A minibinder against a Eubacteriales response regulator

The target is a response regulator from Eubacteriales, possibly a single domain of it: MKIAISANQEDAKLLRRLVLDYCTEYNYYPNIELFENRERIIQSMMKISYEIVIVAIDRAKGMEAVKHIHLRNPKANIIWFSDDEDFAGFAFENGVKQFALRPISKEKLEEGLQCSGIMPERSNLCSVHLKG

The starting binder is a 76-residue miniprotein: NPQRYKLQMFLKFPVAHRFQEAGDDEGVSRAIAEAYRFYQKAVRAGVATPQFIKNTDLTLAELGLDREEAARRADQ

Predicted structure:
Amino acid sequence: MKIAISANQEDAKLLRRLVLDYCTEYNYYPNIELFENRERIIQSMMKISYEIVIVAIDRAKGMEAVKHIHLRNPKANIIWFSDDEDFAGFAFENGVKQFALRPISKEKLEEGLQCSGIMPERSNLCSVHLKG
Amino acid sequence: NPQRYKLQMFLKFPVAHRFQEAGDDEGVSRAIAEAYRFYQKAVRAGVATPQFIKNTDLTLAELGLDREEAARRADQ
């Protein structure tokens, strides 16, 4: 399983830690790649199919990243953290599995991973949590 | 639906960023003028929250602009 994280360095490190903590608890061992630059993730997606893409980029740059990721691979499960609830409608229209407002939290990320198919053995949750 | 004005404004910023990266100042000015017209529509329709206004200012600042400069470009 391959997971991409598109965020600034601080957020990407936090998200990687949270993803690893959750996945290893449930015997998932993902390959996680960090991208600070949206151009580099799109270049990588020309060669690599990510099952999950986590985007934590504020304002219009985040919307642009999500749009391009979805266009490049409509099957990728996108988890998007943003500062602005106004993007929730756009997220729904672009196949985002989970849109969440900042702050980034363990609970919000775990819900997104579960909706993307990384679930506890007894759990069968998949949800779109659009907070408007 | 006046909430759509906010999304329409935000959709112009990626276009402006691409023009700026390409050094196309005319393209930046056109995209920002369009964005600001949607900003004004959102304000007039009463859907511009303080968070929306703040995010608009921050997004313009990433391009080296402010709302006063965006307004000047929209008036052309």

The structures and binding changes described here all come from a computational model, and none has been observed experimentally.

E21K, on the binder's first helix, is predicted to bind neither much tighter nor much looser than the starting design. The model cannot place either protein reliably on the target, so the charge reversal tells us little about this position. The starting sequence remains the working design.

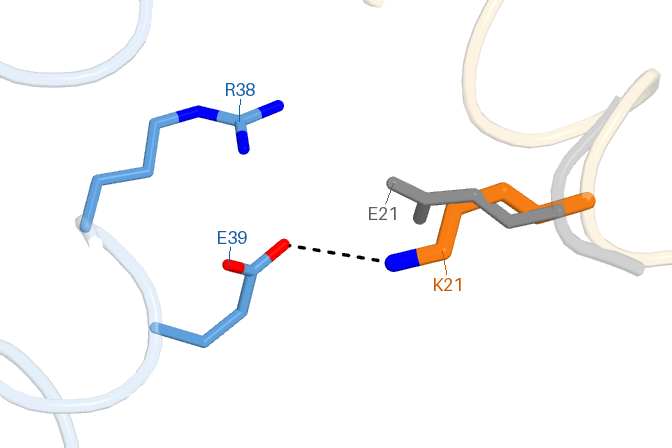
E21K near the target's Arg38 and Glu39, with the old side chain in gray, the new one in orange and target residues in blue. Dashes in these pictures mark polar contacts in a single prediction; a bond that most other predictions lack is treated as absent in the text.

By the model's reckoning, the P14S variant is a far stronger binder than the working design. A well-defined complex now appears, with the binder's Ser14 resting against the target's Glu64. Proline has no backbone amide hydrogen and tends to distort a helix, so removing it from the middle of helix 1 probably lets that helix lie properly along the target. This variant becomes the working design.

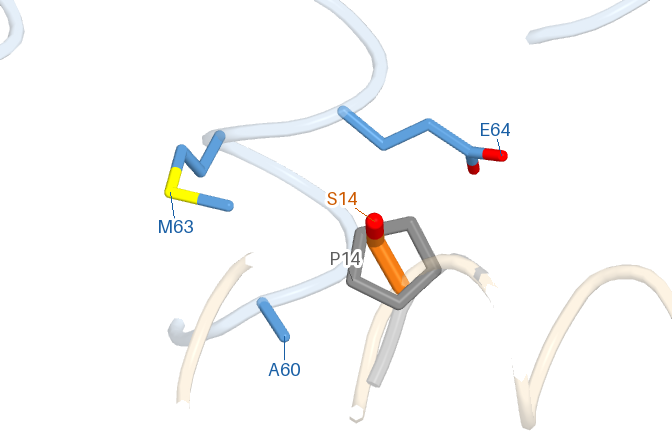
P14S with the target's Ala60, Met63 and Glu64.

The N55Y mutant is expected to bind much less avidly than the working design. Asn55, on the binder's third helix, lies against the target's Arg59 and hydrogen-bonds to its Asp84. With tyrosine there, the model loses track of how the proteins fit together. A compact amide suits these polar loops, where a large ring may find no room. Asn55 stays.

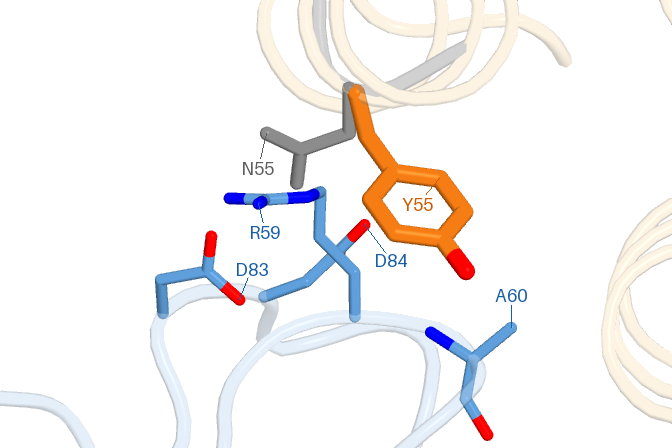
N55Y laid onto the earlier design's pose, with the target's Arg59, Ala60, Asp83 and Asp84.

With K6L, the binder's modelled grip on the target loosens sharply. Lys6, early in helix 1, runs alongside the target's Asp86 and forms a salt bridge with it. Leucine can offer that carboxylate only hydrocarbon, and the variant has no dependable docking arrangement. The lost charge pair is the likely cause, and lysine is kept.

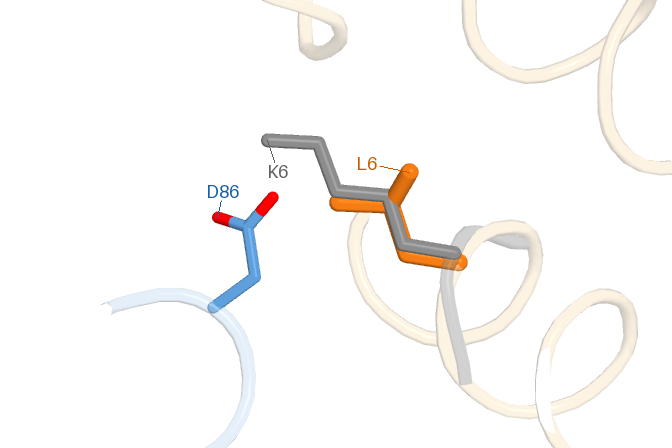
K6L superposed on the earlier design's pose, beside the target's Asp86.

F13L makes for a much worse binder in the prediction. At the binder's position 13, phenylalanine and leucine alike only graze the target's Ala60, so the direct contact hardly explains it. Elsewhere, the binder's Leu11 gains contact with the target's Phe90, while its Lys6 and Phe10 no longer sit snugly against the target's Asp86. The ring may help set the lie of helix 1, and it is retained.

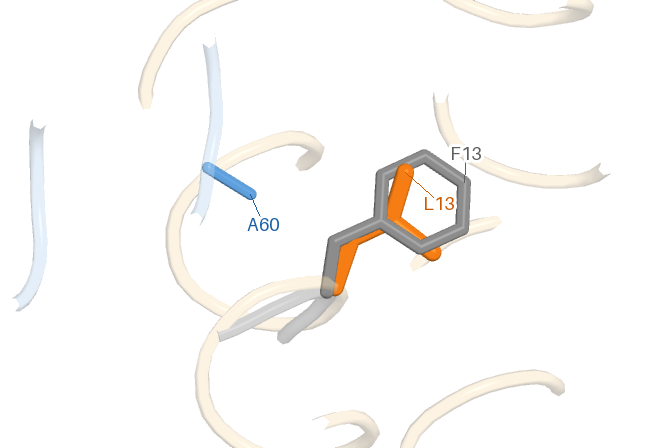
F13L next to the target's Ala60.

The E62Y variant is computed to engage the target far less strongly than the working design. Glu62, on binder helix 3, makes a salt bridge with the target's Arg59. Tyrosine can stack against an arginine in principle, but here no convincing complex emerges. I take this to mean that the negative charge matters, and the substitution is dropped.

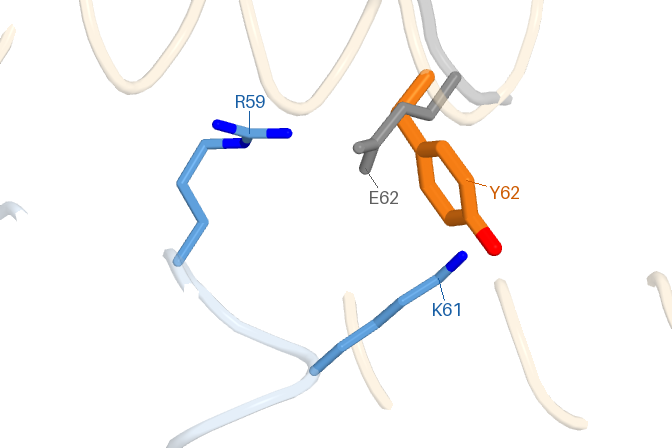
E62Y placed on the earlier design's pose, with the target's Arg59 and Lys61.

K6M likely makes the binder much looser than the working design, according to the model. Methionine comes close to lysine in length and flexibility, but cannot form the salt bridge with the target's Asp86, and its placement on the target is as uncertain as with leucine. Together the two variants suggest that the binder's Lys6, which stays, is valuable for its charged tip.

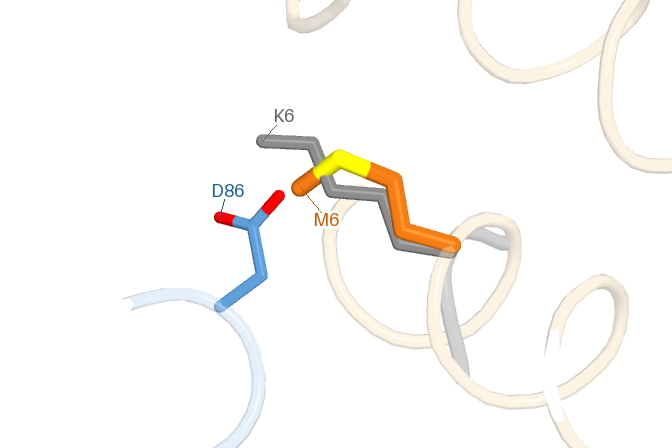
K6M overlaid on the earlier design's pose, beside the target's Asp86.

In the model's estimate, the H17W variant is about as good a binder as the working design. His17 of helix 1 leans on the target's Lys61, and tryptophan spreads over Ala60 and Glu64 as well. Around it, the binder's Phe10 reaches the target's Ala60, its Ser14 hydrogen-bonds to Glu64, and its Glu62 pairs with Lys61.

There are losses too. The binder's Arg18 stops nestling against the target's Glu64, its Glu21 loses a salt bridge to Arg38, and its Asn55 gives up the hydrogen bond to Asp84. The gains and losses appear to cancel, and tryptophan is not carried forward.

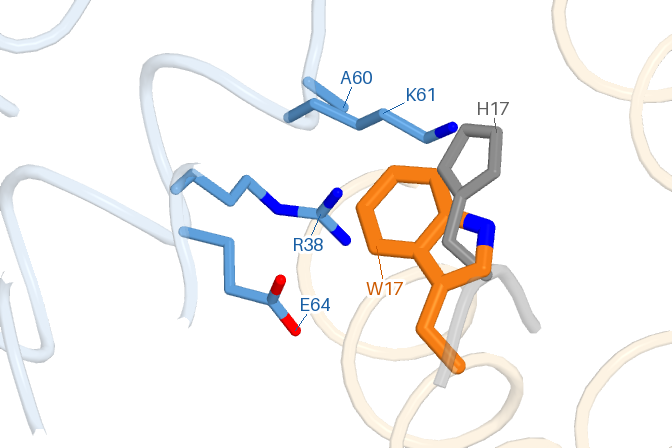
H17W among the target's Arg38, Ala60, Lys61 and Glu64.

The F10V mutant should, on the model's account, bind far less avidly than the working design. Phe10 of helix 1 fits against the target's Met63, Asp86 and Phe87, a largely hydrophobic site. Valine still meets Met63 and Phe87 and picks up Ala60, but loses Asp86. It is probably too short to fill the space, and its β-branching is also less favorable in a helix. Phe10 remains.

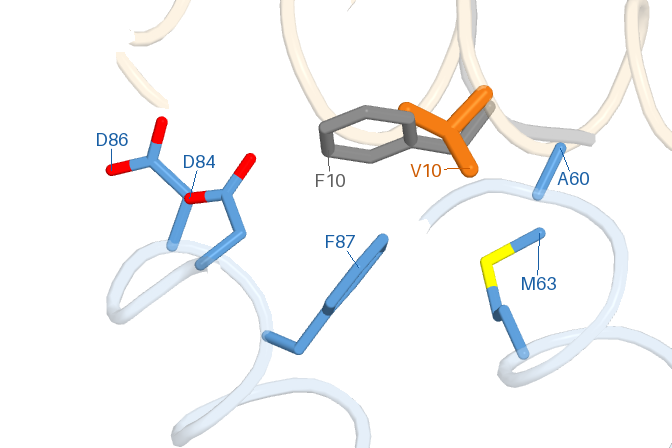
F10V with the target's Ala60, Met63, Asp84, Asp86 and Phe87.

The predicted grip of the L58I variant is much looser. Leu58, on binder helix 3, lies against the target's Arg59, and so does isoleucine, so the contacts do not account for the drop. Moving the branch nearer the backbone may spoil the local fit or strain the helix. The working design keeps leucine.

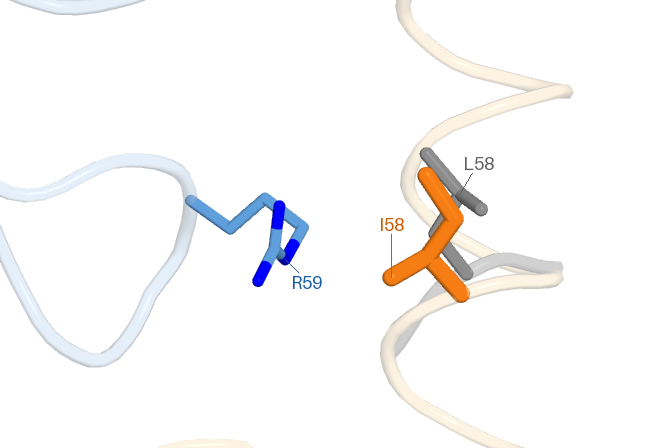
L58I against the target's Arg59.

Against this target, E21Q gives a far worse binder in the calculation. In the working design, the binder's Glu21 forms a salt bridge with the target's Arg38, while sitting close to the like charge of its Glu39. Glutamine removes both attraction and repulsion at nearly the same size, and the binder no longer docks in any trustworthy way. The attraction seems to count for more. E21K showed no such penalty, but it was made in a binder with no defined interface to lose. Glutamine is set aside.

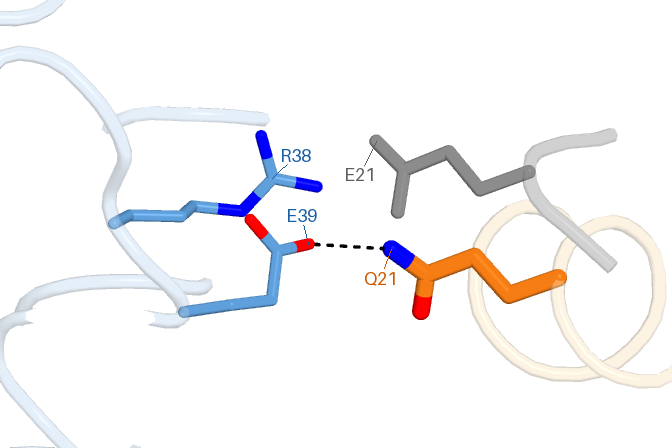
E21Q beside the target's Arg38 and Glu39.

The L58N variant is predicted to engage the target much more weakly than the working design. The binder's Leu58 offers a nonpolar surface to the target's Arg59, whereas with the similarly sized but polar asparagine the position of the whole binder becomes uncertain. Taken with L58I, this suggests that both the shape and the hydrophobicity of leucine matter, and it stays.

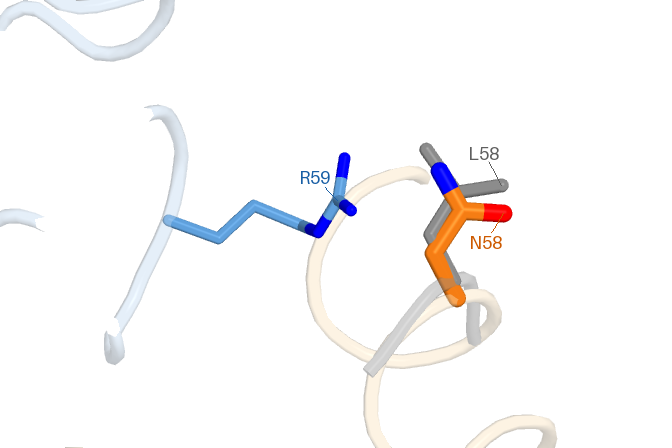
L58N alongside the target's Arg59.

H17F likely gives a tighter binder than the working design, by the model's prediction. Where the binder's histidine met only the target's Lys61, phenylalanine covers Ala60, Lys61 and Glu64, presumably using the nonpolar stems of the charged side chains. The binder's Phe13 also settles onto the target's Ala60, although its Asn55 loses the hydrogen bond to Asp84. Tryptophan reached the same residues without a net gain, so the smaller ring may cover this patch with less disturbance to its neighbors. The working design is now P14S+H17F.

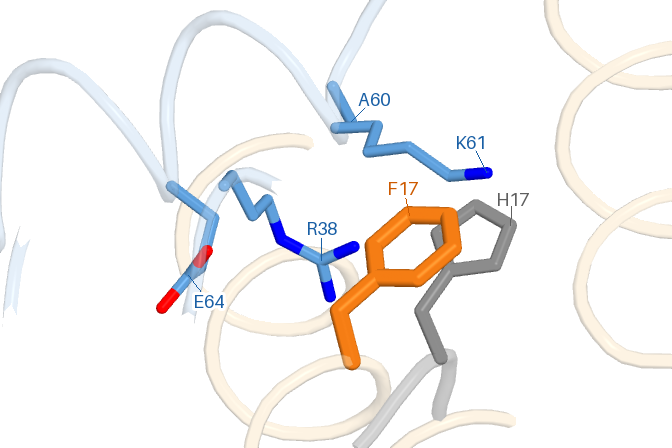
H17F among the target's Arg38, Ala60, Lys61 and Glu64.

As the model sees it, the F10M variant binds about as well as the working design. Methionine keeps the phenylalanine's contacts with the target's Met63, Asp86 and Phe87. The binder's Ser14 gains contact with the target's Met63, while its Phe13 eases off Ala60 and its Gln51 loses a hydrogen bond to the backbone of Asp83. Set beside valine, this suggests that the site needs hydrophobic reach more than an aromatic ring. With no gain, Phe10 is kept.

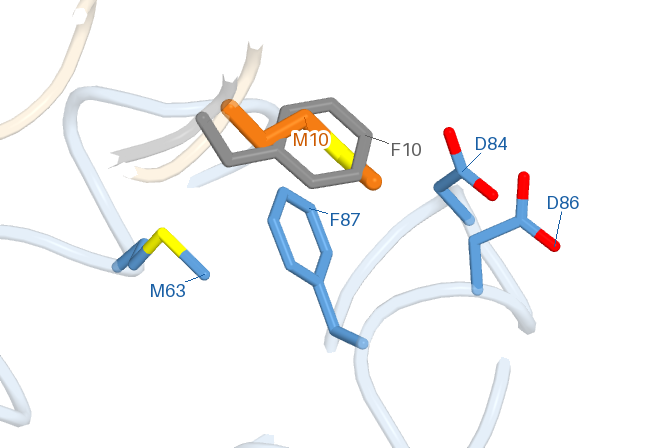
F10M with the target's Met63, Asp84, Asp86 and Phe87.

The R18G mutant is expected to hold the target far less avidly than the working design. Arg18 of helix 1 stretches across the target's Glu64 and His68 and forms a salt bridge with Glu64. Glycine is left with only a glancing contact to Glu64. It also tends to destabilize helices, so lost charge, lost surface and a floppier backbone could all contribute. Arginine is retained.

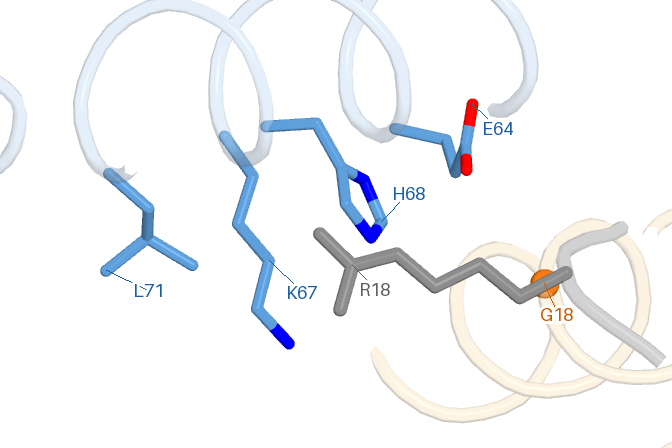
R18G with the target's Glu64, Lys67, His68 and Leu71.

With E21D, the computed grip on the target tightens. In the current working design, the binder's Glu21 lies against the target's like-charged Glu39 and no longer shows its salt bridge to Arg38. Aspartate makes that bridge, although it still touches Glu39 and also comes near the negative charge of the target's Glu64. The shorter side chain apparently positions the carboxylate better for Arg38, which fits the cost of removing the charge in E21Q. The working design becomes P14S+H17F+E21D.

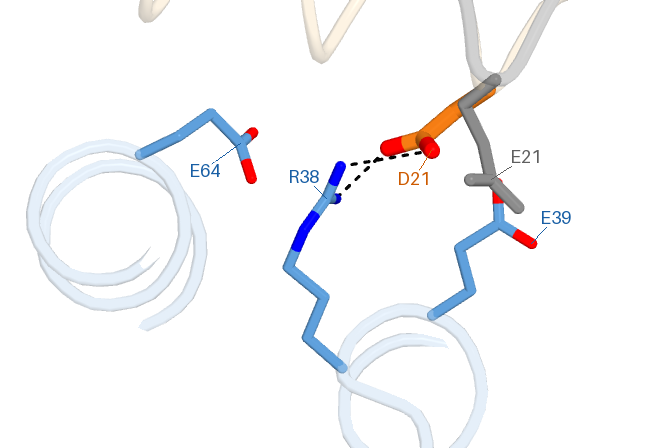
E21D with the target's Arg38, Glu39 and Glu64.

S14P makes for a far worse binder in the model. It restores the original proline where the binder's Ser14 meets the target's Glu64, and the complex becomes ill-defined once more. Even Phe17 and Asp21 do not compensate, which supports the idea that the interface depends on a regular helix 1. Serine stays.

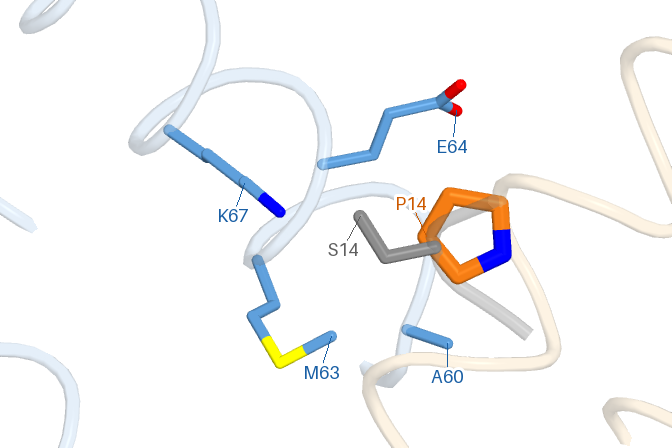
S14P with the target's Ala60, Met63, Glu64 and Lys67.

The Q51S variant is modelled as engaging the target much less strongly than the working design. Gln51, on binder helix 3, hydrogen-bonds to the backbone of the target's Asp83. Serine, probably too short to span the gap, makes no lasting contact. The binder's Leu7 also comes away from the target's Phe90, hinting that the effect spreads to helix 1. Glutamine is kept.

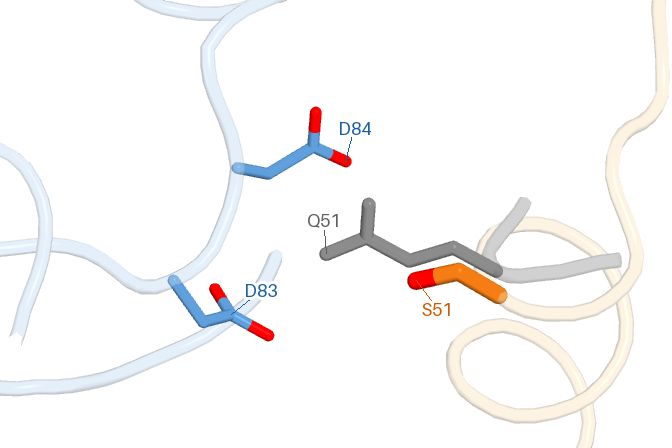
Q51S near the target's Asp83 and Asp84.

A61E likely leaves the binder's predicted affinity about where it is in the working design. Neither alanine nor glutamate at this position on binder helix 3 makes a persistent contact with the target, so the added charge seems to have no partner. The substitution is not taken up.

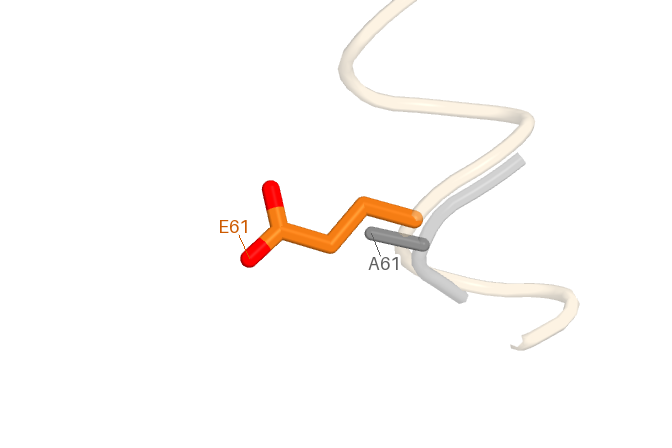
A61E, with no target residue close enough to be drawn.

The best design overall is P14S+H17F+E21D, which has a confidently modelled interface and is predicted to bind far better than the starting design.

Its sequence is: NPQRYKLQMFLKFSVAFRFQDAGDDEGVSRAIAEAYRFYQKAVRAGVATPQFIKNTDLTLAELGLDREEAARRADQ

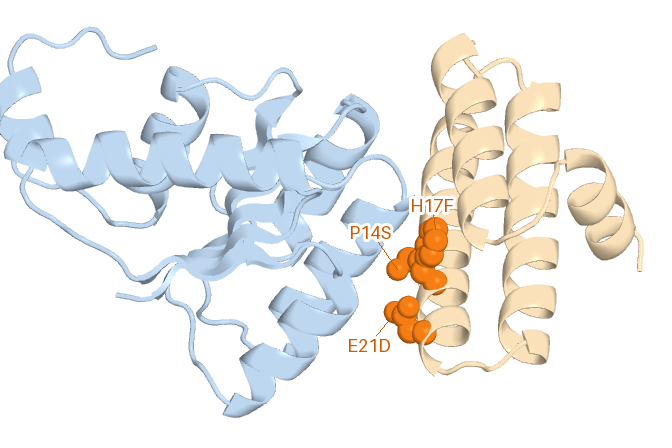
The final complex, with the target in pale blue, the binder in pale orange and the side chains that differ from the start as orange spheres.

The predictions favor a binder that lays an unbroken first helix along this target, with a small residue such as serine at position 14. The hydrophobic part of that helix wants phenylalanine or methionine at 10, reaching the target's Met63, Asp86 and Phe87, and phenylalanines at 13 and 17 over its Ala60, with the latter extending to Lys61 and Glu64. The binder's Leu7 and Leu11 meet the target's Phe90, though neither was varied. Matched charges flank this surface: the binder's Lys6 for the target's Asp86, Arg18 for Glu64, and a short acid, Asp21, for Arg38.

On helix 3, the model favors amides at 51 and 55, which in the final design both hydrogen-bond to the target's Asp83. It also favors leucine at 58 and glutamate at 62, both meeting the target's Arg59. What the predictions advise against is proline at 14, neutralizing the paired charges, shortening the side chains at 10, 13 or 51, putting a bulky ring at 55, and assuming that a residue of similar size can replace Leu58.